# Fitting a nanobody to a VOC family protein

The surface covered by the nanobody ran from a helix and its adjoining loop across several strands, mixing exposed hydrophobic side chains with polar and charged ones. It belonged to a VOC family protein from Timonella senegalensis. Every structure and binding effect described here was computed, and none was measured.

The target sequence: MRHPPLQLRSKNGTQLSDCLDCTLPHELAQWWAKTLGRDVEPQDAEFIASMISKGFAREDETMQFNGALVWKSGAALTATATSPRLLFQEVPESKKVKNRLHLDVYVEEGTLDQAKDDLLERGATFMHRGSQGPHHWYTFQDPEGNEFCVAER

The starting nanobody: DVQLQESGGGSVQAGGSLTLSCTASGLITSLTIMGWYRQAPGKERELIATIASSGTAAYKDSVQGRFIITRDNTGDNTKSTVTLQMNRLKPEDTAVYYCNTFDFLRLRETWGQGTRVTVSS

Predicted structure:
Amino acid sequence: MRHPPLQLRSKNGTQLSDCLDCTLPHELAQWWAKTLGRDVEPQDAEFIASMISKGFAREDETMQFNGALVWKSGAALTATATSPRLLFQEVPESKKVKNRLHLDVYVEEGTLDQAKDDLLERGATFMHRGSQGPHHWYTFQDPEGNEFCVAER
Amino acid sequence: DVQLQESGGGSVQAGGSLTLSCTASGLITSLTIMGWYRQAPGKERELIATIASSGTAAYKDSVQGRFIITRDNTGDNTKSTVTLQMNRLKPEDTAVYYCNTFDFLRLRETWGQGTRVTVSS
Repeated sequence: MRHPPLQLRSKNGTQLSDCLDCTLPHELAQWWAKTLGRDVEPQDAEFIASMISKGFAREDETMQFNGALVWKSGAALTATATSPRLLFQEVPESKKVKNRLHLDVYVEEGTLDQAKDDLLERGATFMHRGSQGPHHWYTFQDPEGNEFCVAER
Repeated sequence: DVQLQESGGGSVQAGGSLTLSCTASGLITSLTIMGWYRQAPGKERELIATIASSGTAAYKDSVQGRFIITRDNTGDNTKSTVTLQMNRLKPEDTAVYYCNTFDFLRLRETWGQGTRVTVSS
């Protein structure tokens, strides 16, 4: 069995993989990796270089990011036991309307207000505070304007 | 996702030629490699030819010089057709031939249903 897709190898039902369309996938992946406490998936610079030398890929399909050769069109956060792989994919279209799907981020350490302050310092945009009963959350946009919510569990 | 439509199989005498075709539609990107595998009776499925979106091809040694893979991305960017021209066919080329796509970034692979090729001596 050669190069089996990770999603297609499960015998326990349907698997999920996430993708977020964006303008700067490596920068946004790094931002979200820090926000979620997850790892950026390493890309194989030797493999990428070999694809170029063999003519399977062009140099303009790659870039340098933090001193490493990477594919220009995407970056990903590695899957964990509880979260699927999150792909950040370059698209030519800018965001024009509110996203119909967004992430809910739960604070595991510290307070919600500390998380808000940290996000603002890292370039997120505060949108509003929401509440339902005694519970409240903050709605933000990430550096590319994607809406997400932050709440305590 | 990618959908594959295969055609072109059949029976031929040794020394003859056949052309297989595979049309892929859906999420096709510049990082999608297309190719052909084959599985002879009682044997493992083996990769025989690949082609990048650029048209650059690679072949298994046993088919090099006899098989020619080409790729046509005609129309919009949502379809690709891959053709495998099989020349100077031998009885050992008898197999089910499968079209395959693989996207390096999305880590997604799609298989065709398979097309039977029989080469009689």

Numbering runs sequentially along each chain, without an antibody scheme. Initially, the binder's CDR1 met target Glu61 and Trp71, and CDR2 lay against target Gly55 and Phe56. CDR3 reached from target Phe47 and Met51 to Arg85, Leu87 and Gln89. All substitutions were made in the binder, each variant starting from the best design so far, the incumbent.

## 1. Positions 56 and 107

The first variant changed threonine 56 to valine and leucine 107 to arginine. Thr56 had packed on target Gly55 and Phe56 and hydrogen-bonded to the Gly55 backbone, while Leu107 rested on target Arg85.

Predicted binding was essentially unchanged, and the incumbent stayed. Val56 kept the packing but, lacking a hydroxyl, lost the hydrogen bond. Arg107 formed a salt bridge with target Glu41 while sitting near the like-charged Arg85, so gains and costs may have cancelled.

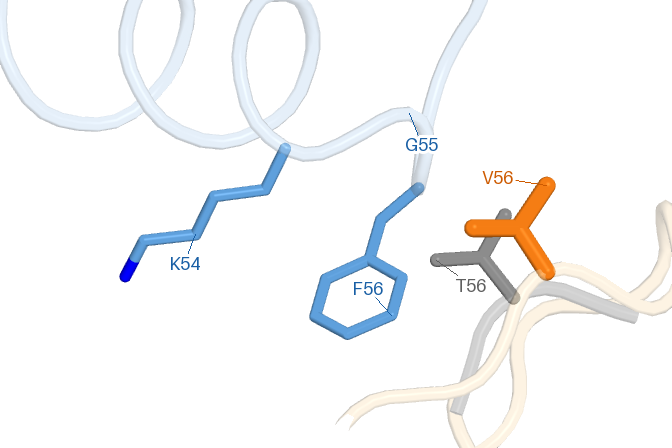
Threonine 56 to valine beside target Lys54, Gly55 and Phe56, with the old side chain gray, the new one orange and the target's residues blue. The close-ups each come from a single predicted structure, whose polar contacts are dashed; the discussion ignores those that don't recur across predictions.

## 2. Positions 50 and 102

Next came threonine 50 to isoleucine and phenylalanine 102 to aspartate. Thr50 had grazed target Phe56, and Phe102 had no consistent target contact.

The calculation disfavored the pair, and no reliable pose emerged. The old contacts do not explain this, though Phe102 might have supported the shape of CDR3.

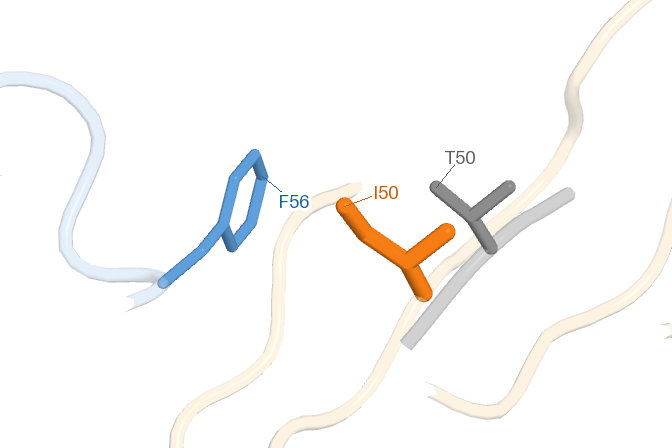
Threonine 50 to isoleucine beside target Phe56.

## 3. Positions 105 and 107

This variant took leucine 105 to methionine and leucine 107 to aspartate. Leu105 had packed on target Gly74 and Leu87, its backbone hydrogen-bonding to target Arg85, which Leu107 also touched.

Binding was predicted to weaken sharply, with no dependable placement. Flexible methionine may have fitted less snugly than branched leucine, and aspartate could have been repelled by target Glu41.

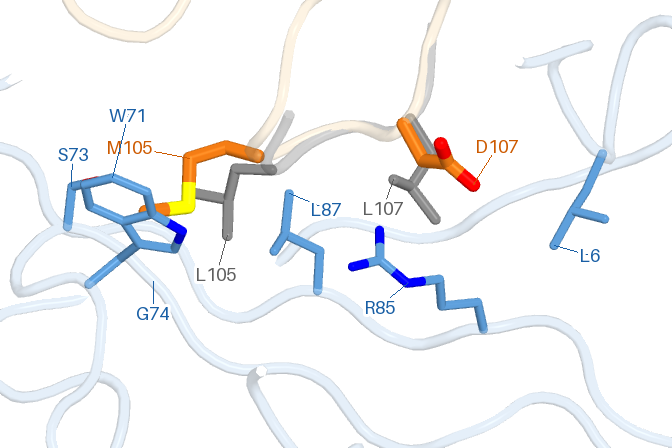
Leucine 105 to methionine and leucine 107 to aspartate, overlaid on the incumbent's pose, with target Gly74, Arg85 and Leu87.

## 4. Positions 31 and 106

Here the substitutions were leucine 31 to methionine and arginine 106 to asparagine. Leu31 had leaned on target Trp71, while Arg106 lay along target Leu87 and hydrogen-bonded to Gln89.

The modelled interface deteriorated severely, leaving the pose uncertain. Asparagine was probably too short to do both of arginine's jobs, although the methionine could share the blame.

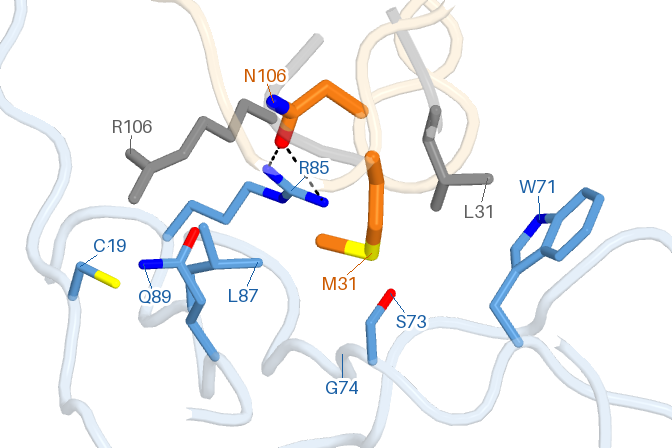
Arginine 106 to asparagine and leucine 31 to methionine, with target Trp71, Leu87 and Gln89.

## 5. Positions 105 and 107

Leucine 105 to arginine was paired with leucine 107 to arginine. The former leucine had contacted target Gly74, Leu87 and Arg85, the latter only Arg85.

The calculation strongly disfavored this variant and could not settle on a pose. Since Arg107 had been tolerated earlier, suspicion fell on Arg105, which brought charge to a largely nonpolar spot near target Arg85.

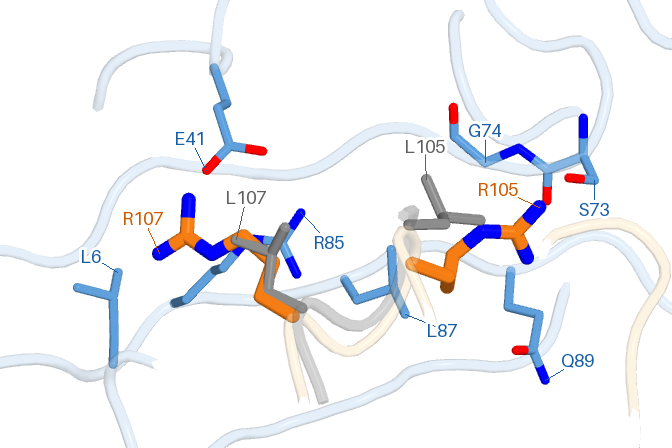
Leucine 105 to arginine and leucine 107 to arginine, overlaid on the incumbent's pose, with target Glu41, Gly74, Arg85 and Leu87.

## 6. Positions 104 and 107

Phenylalanine 104 to valine accompanied leucine 107 to arginine. Phe104 had packed on the target helix at Phe47 and Met51, and Leu107 on target Arg85.

Binding was predicted to strengthen, making this the incumbent. The pose shifted: binder Val104 and Leu105 now met target Trp71, and binder Ile33 reached target Met51. Arg107, still near target Arg85, packed and formed a salt bridge with target Glu41 and hydrogen-bonded to the Pro42 backbone. The smaller valine may have let the loop resettle, but neither substitution was tested alone.

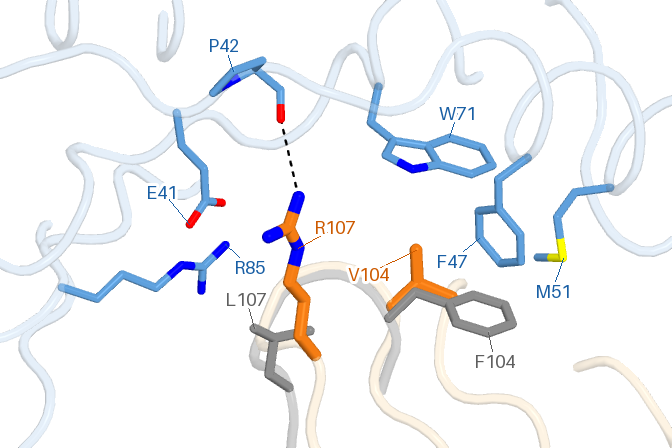
Leucine 107 to arginine and phenylalanine 104 to valine, with target Glu41, Pro42, Phe47, Met51 and Trp71.

## 7. Positions 50 and 109

The next variant carried threonine 50 to leucine and glutamate 109 to aspartate. Thr50 by now packed on target Phe56, whereas Glu109 had no stable partner on the target.

The modelled interface improved, and both substitutions were carried forward. Leu50 stayed against the ring, Asp109 hydrogen-bonded to target His3, and binder Val104 gained contact with target Met51. Either the more hydrophobic leucine or the new polar contact could have helped.

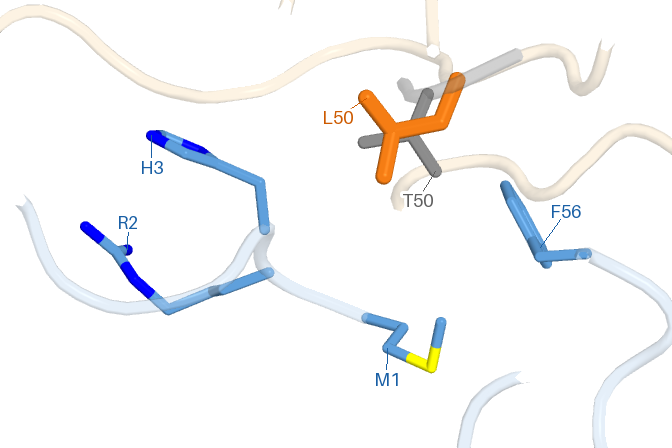
Threonine 50 to leucine, with target His3 and Phe56.

## 8. Positions 50 and 51

Leucine 50 to tyrosine came with isoleucine 51 to leucine. Leu50 had packed on target Phe56, which Ile51 only brushed.

This variant was disfavored by the calculation. Tyr50 still met the ring, but Leu51 made no lasting contact. Binder Ser30 lost its hydrogen bond to target Glu61, and binder Val104 left target Met51, suggesting that the reshaped CDR2 disturbed the wider fit.

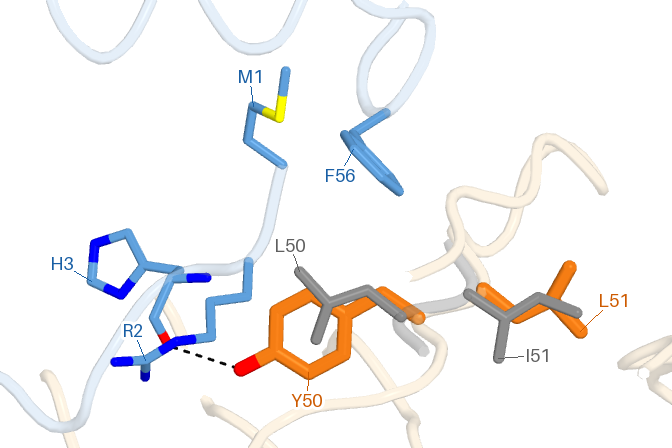
Leucine 50 to tyrosine and isoleucine 51 to leucine, with target His3 and Phe56.

## 9. Positions 52 and 105

Alanine 52 to leucine joined leucine 105 to methionine. Ala52 had sat against target Phe56. Leu105 had packed on target Trp71, Ser73, Gly74 and Leu87, with its backbone bonded to Arg85.

Predicted binding weakened greatly, and no trustworthy pose remained. Leucine may have crowded Phe56, but Met105 had also appeared in an earlier setback, so the causes could not be separated.

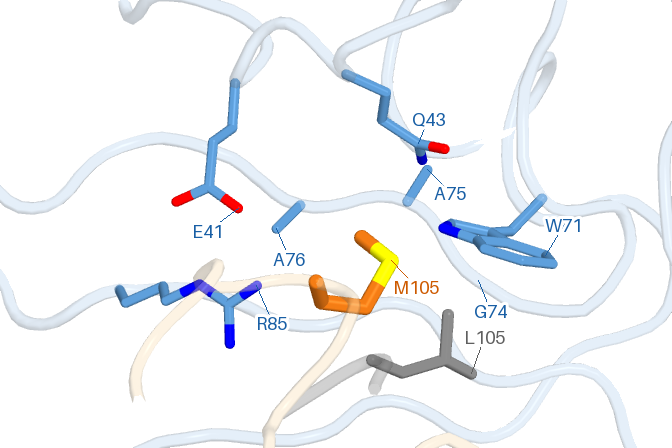
Leucine 105 to methionine, with target Trp71, Gly74 and Arg85.

## 10. Positions 50, 56, 104 and 107

This variant combined leucine 50 to threonine, threonine 56 to valine, valine 104 to phenylalanine and arginine 107 to leucine. In that order, the old residues had engaged target Phe56, Gly55, Met51 with Trp71, and Glu41.

The modelled interface deteriorated markedly. Thr50 only skimmed target Phe56, Val56 lost the backbone hydrogen bond, and Leu107 gave up the salt bridge. Phe104 touched target Phe47, Met51 and Trp71, yet binder Ile33 lost Met51. The ring's wider reach apparently could not offset these losses.

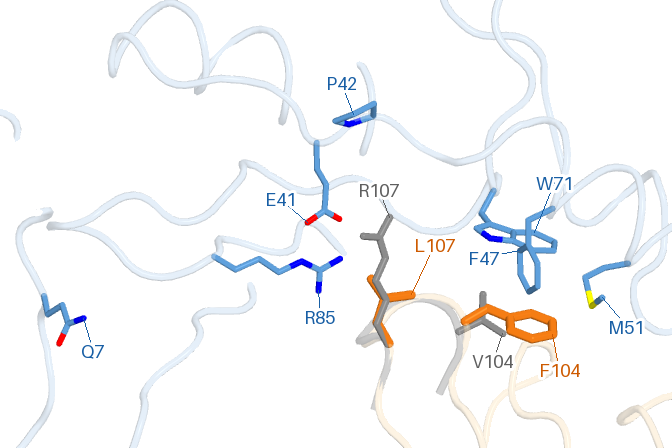
Valine 104 to phenylalanine and arginine 107 to leucine, with target Glu41, Phe47, Met51, Trp71 and Arg85.

## 11. Positions 52 and 58

Alanine 52 to tyrosine and alanine 58 to arginine replaced methyl groups that had both rested on target Phe56.

The calculation disfavored them heavily, yielding no credible pose. There was probably too little room around the ring for one or both larger side chains.

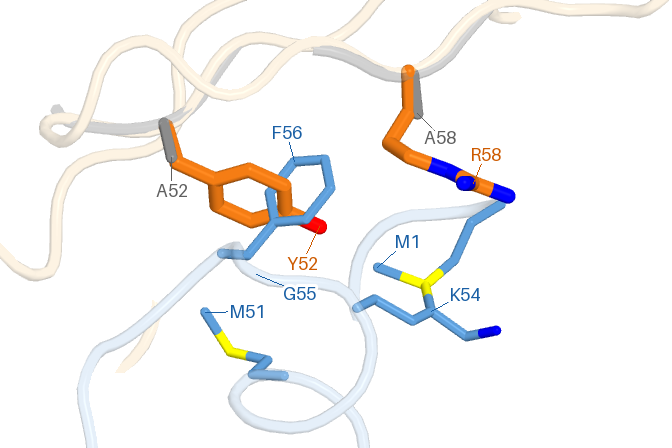
Alanine 58 to arginine and alanine 52 to tyrosine, overlaid on the incumbent's pose, with target Gly55 and Phe56.

## 12. Positions 33, 50, 54 and 56

Isoleucine 33 to methionine came with leucine 50 to threonine, serine 54 to threonine and threonine 56 to valine. Ile33 had packed on target Met51 and Phe56, and Leu50 on Phe56. Ser54 had grazed target Gly55, whose backbone was hydrogen-bonded to Thr56.

The calculation favored this variant, which became the incumbent. Met33 kept both partners, though Thr50 eased off target Phe56 and binder Val104 lost target Met51. Thr54 took over the bond to target Gly55, while Val56 packed on Gly55 and Phe56. That division of labor plausibly helped, since Val56 had previously left the bond unreplaced, but no substitution could be credited individually.

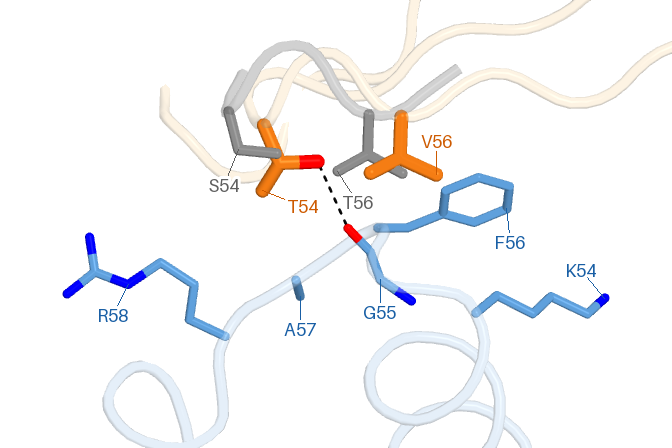
Threonine 56 to valine and serine 54 to threonine, with target Gly55 and Phe56.

## 13. Positions 105 and 106

Then came leucine 105 to threonine and arginine 106 to histidine. Leu105 had covered target Trp71, Ser73 and Gly74 and bonded to Arg85, while Arg106 engaged target Leu87 and Gln89.

Binding was predicted to weaken substantially, and the pose moved. Thr105 retained only target Trp71 and Gly74. His106 packed on target Leu87 and Gln89 and hydrogen-bonded to Arg85 and the backbones of Ala75 and Phe88. Binder Leu31, Val104 and Arg108 also gained contacts. This busier interface does not explain the result, though leucine's lost hydrophobic bulk may have mattered.

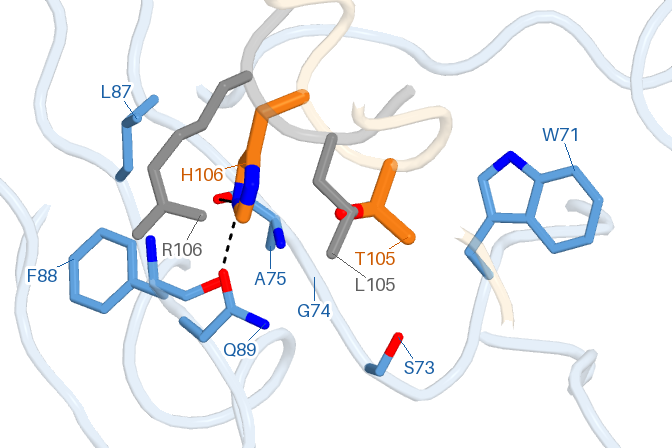
Arginine 106 to histidine and leucine 105 to threonine, with target Trp71, Gly74, Ala75, Leu87, Phe88 and Gln89.

## 14. Positions 104 and 105

Valine 104 to threonine was combined with leucine 105 to glutamine. Both old residues had packed on target Trp71, with Leu105 also reaching Ser73, Gly74 and Arg85.

The modelled interface deteriorated drastically, with no convincing pose. Burying polar groups against the tryptophan probably meant shedding water without finding replacement partners.

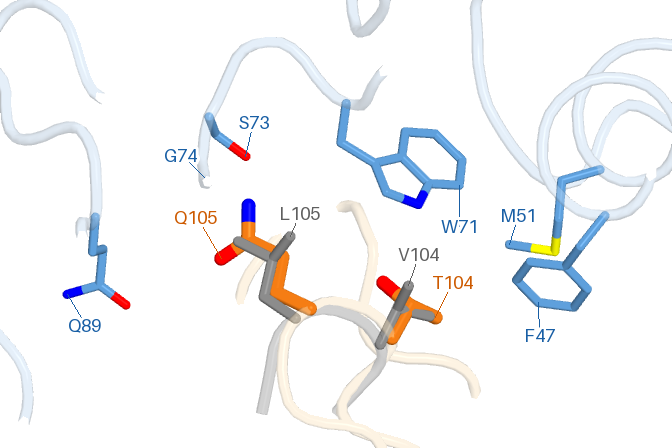
Leucine 105 to glutamine and valine 104 to threonine, overlaid on the incumbent's pose, with target Trp71, Ser73 and Gly74.

## 15. Positions 31, 58, 106 and 107

This variant changed leucine 31 to asparagine, alanine 58 to proline, arginine 106 to isoleucine and arginine 107 to tyrosine. Leu31 had packed on target Trp71, and Ala58 had brushed target Phe56. Arg106 had engaged target Leu87 and Gln89, and Arg107 target Glu41.

The calculation strongly disfavored it and left its placement unresolved. Isoleucine could not supply the hydrogen bond, nor tyrosine the salt bridge, but any of the substitutions might have contributed.

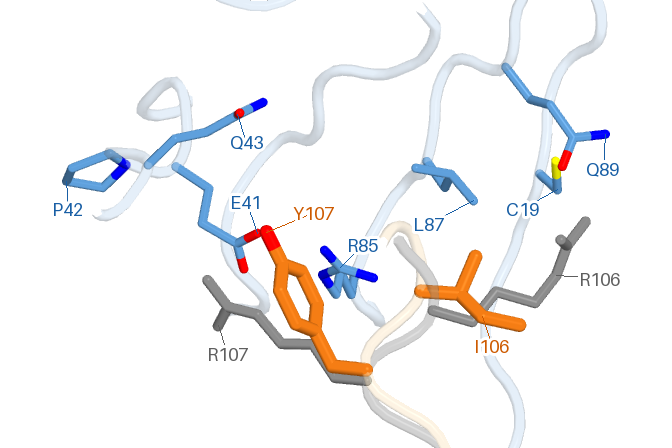
Arginine 107 to tyrosine and arginine 106 to isoleucine, overlaid on the incumbent's pose, with target Glu41, Leu87 and Gln89.

## What this target wants

The best design overall was variant 12: DVQLQESGGGSVQAGGSLTLSCTASGLITSLTMMGWYRQAPGKERELIATIASTGVAAYKDSVQGRFIITRDNTGDNTKSTVTLQMNRLKPEDTAVYYCNTFDVLRRRDTWGQGTRVTVSS

It differed from the start by Met33, Thr54, Val56, Val104, Arg107 and Asp109. Its interface was modelled with confidence, and its predicted binding was far stronger.

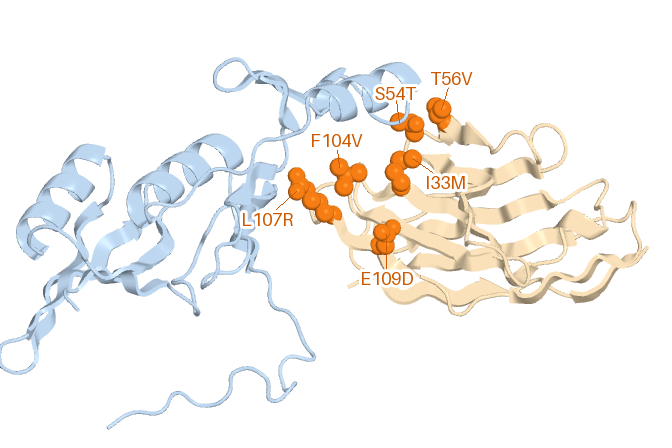
The final complex, with the target pale blue, the binder pale orange and the side chains that differ from the start as orange spheres.

The predictions favored aliphatic side chains against target Trp71, supplied by binder Leu31, Val104 and Leu105. Around target Phe56, they favored small Ala52 and hydrophobic Met33 and Val56, with Thr54 donating a hydrogen bond to the target's Gly55 backbone. Binder Ser30 bonded to target Glu61, Arg106 spanned target Leu87 and Gln89, and Arg107, in the company of Val104, paired usefully with target Glu41.

The calculations argued against bulk at binder positions 52 and 58, polar groups facing target Trp71, and replacing binder Leu105 or Arg106. Every variant that altered either of those last two residues fared far worse, although each carried other substitutions too.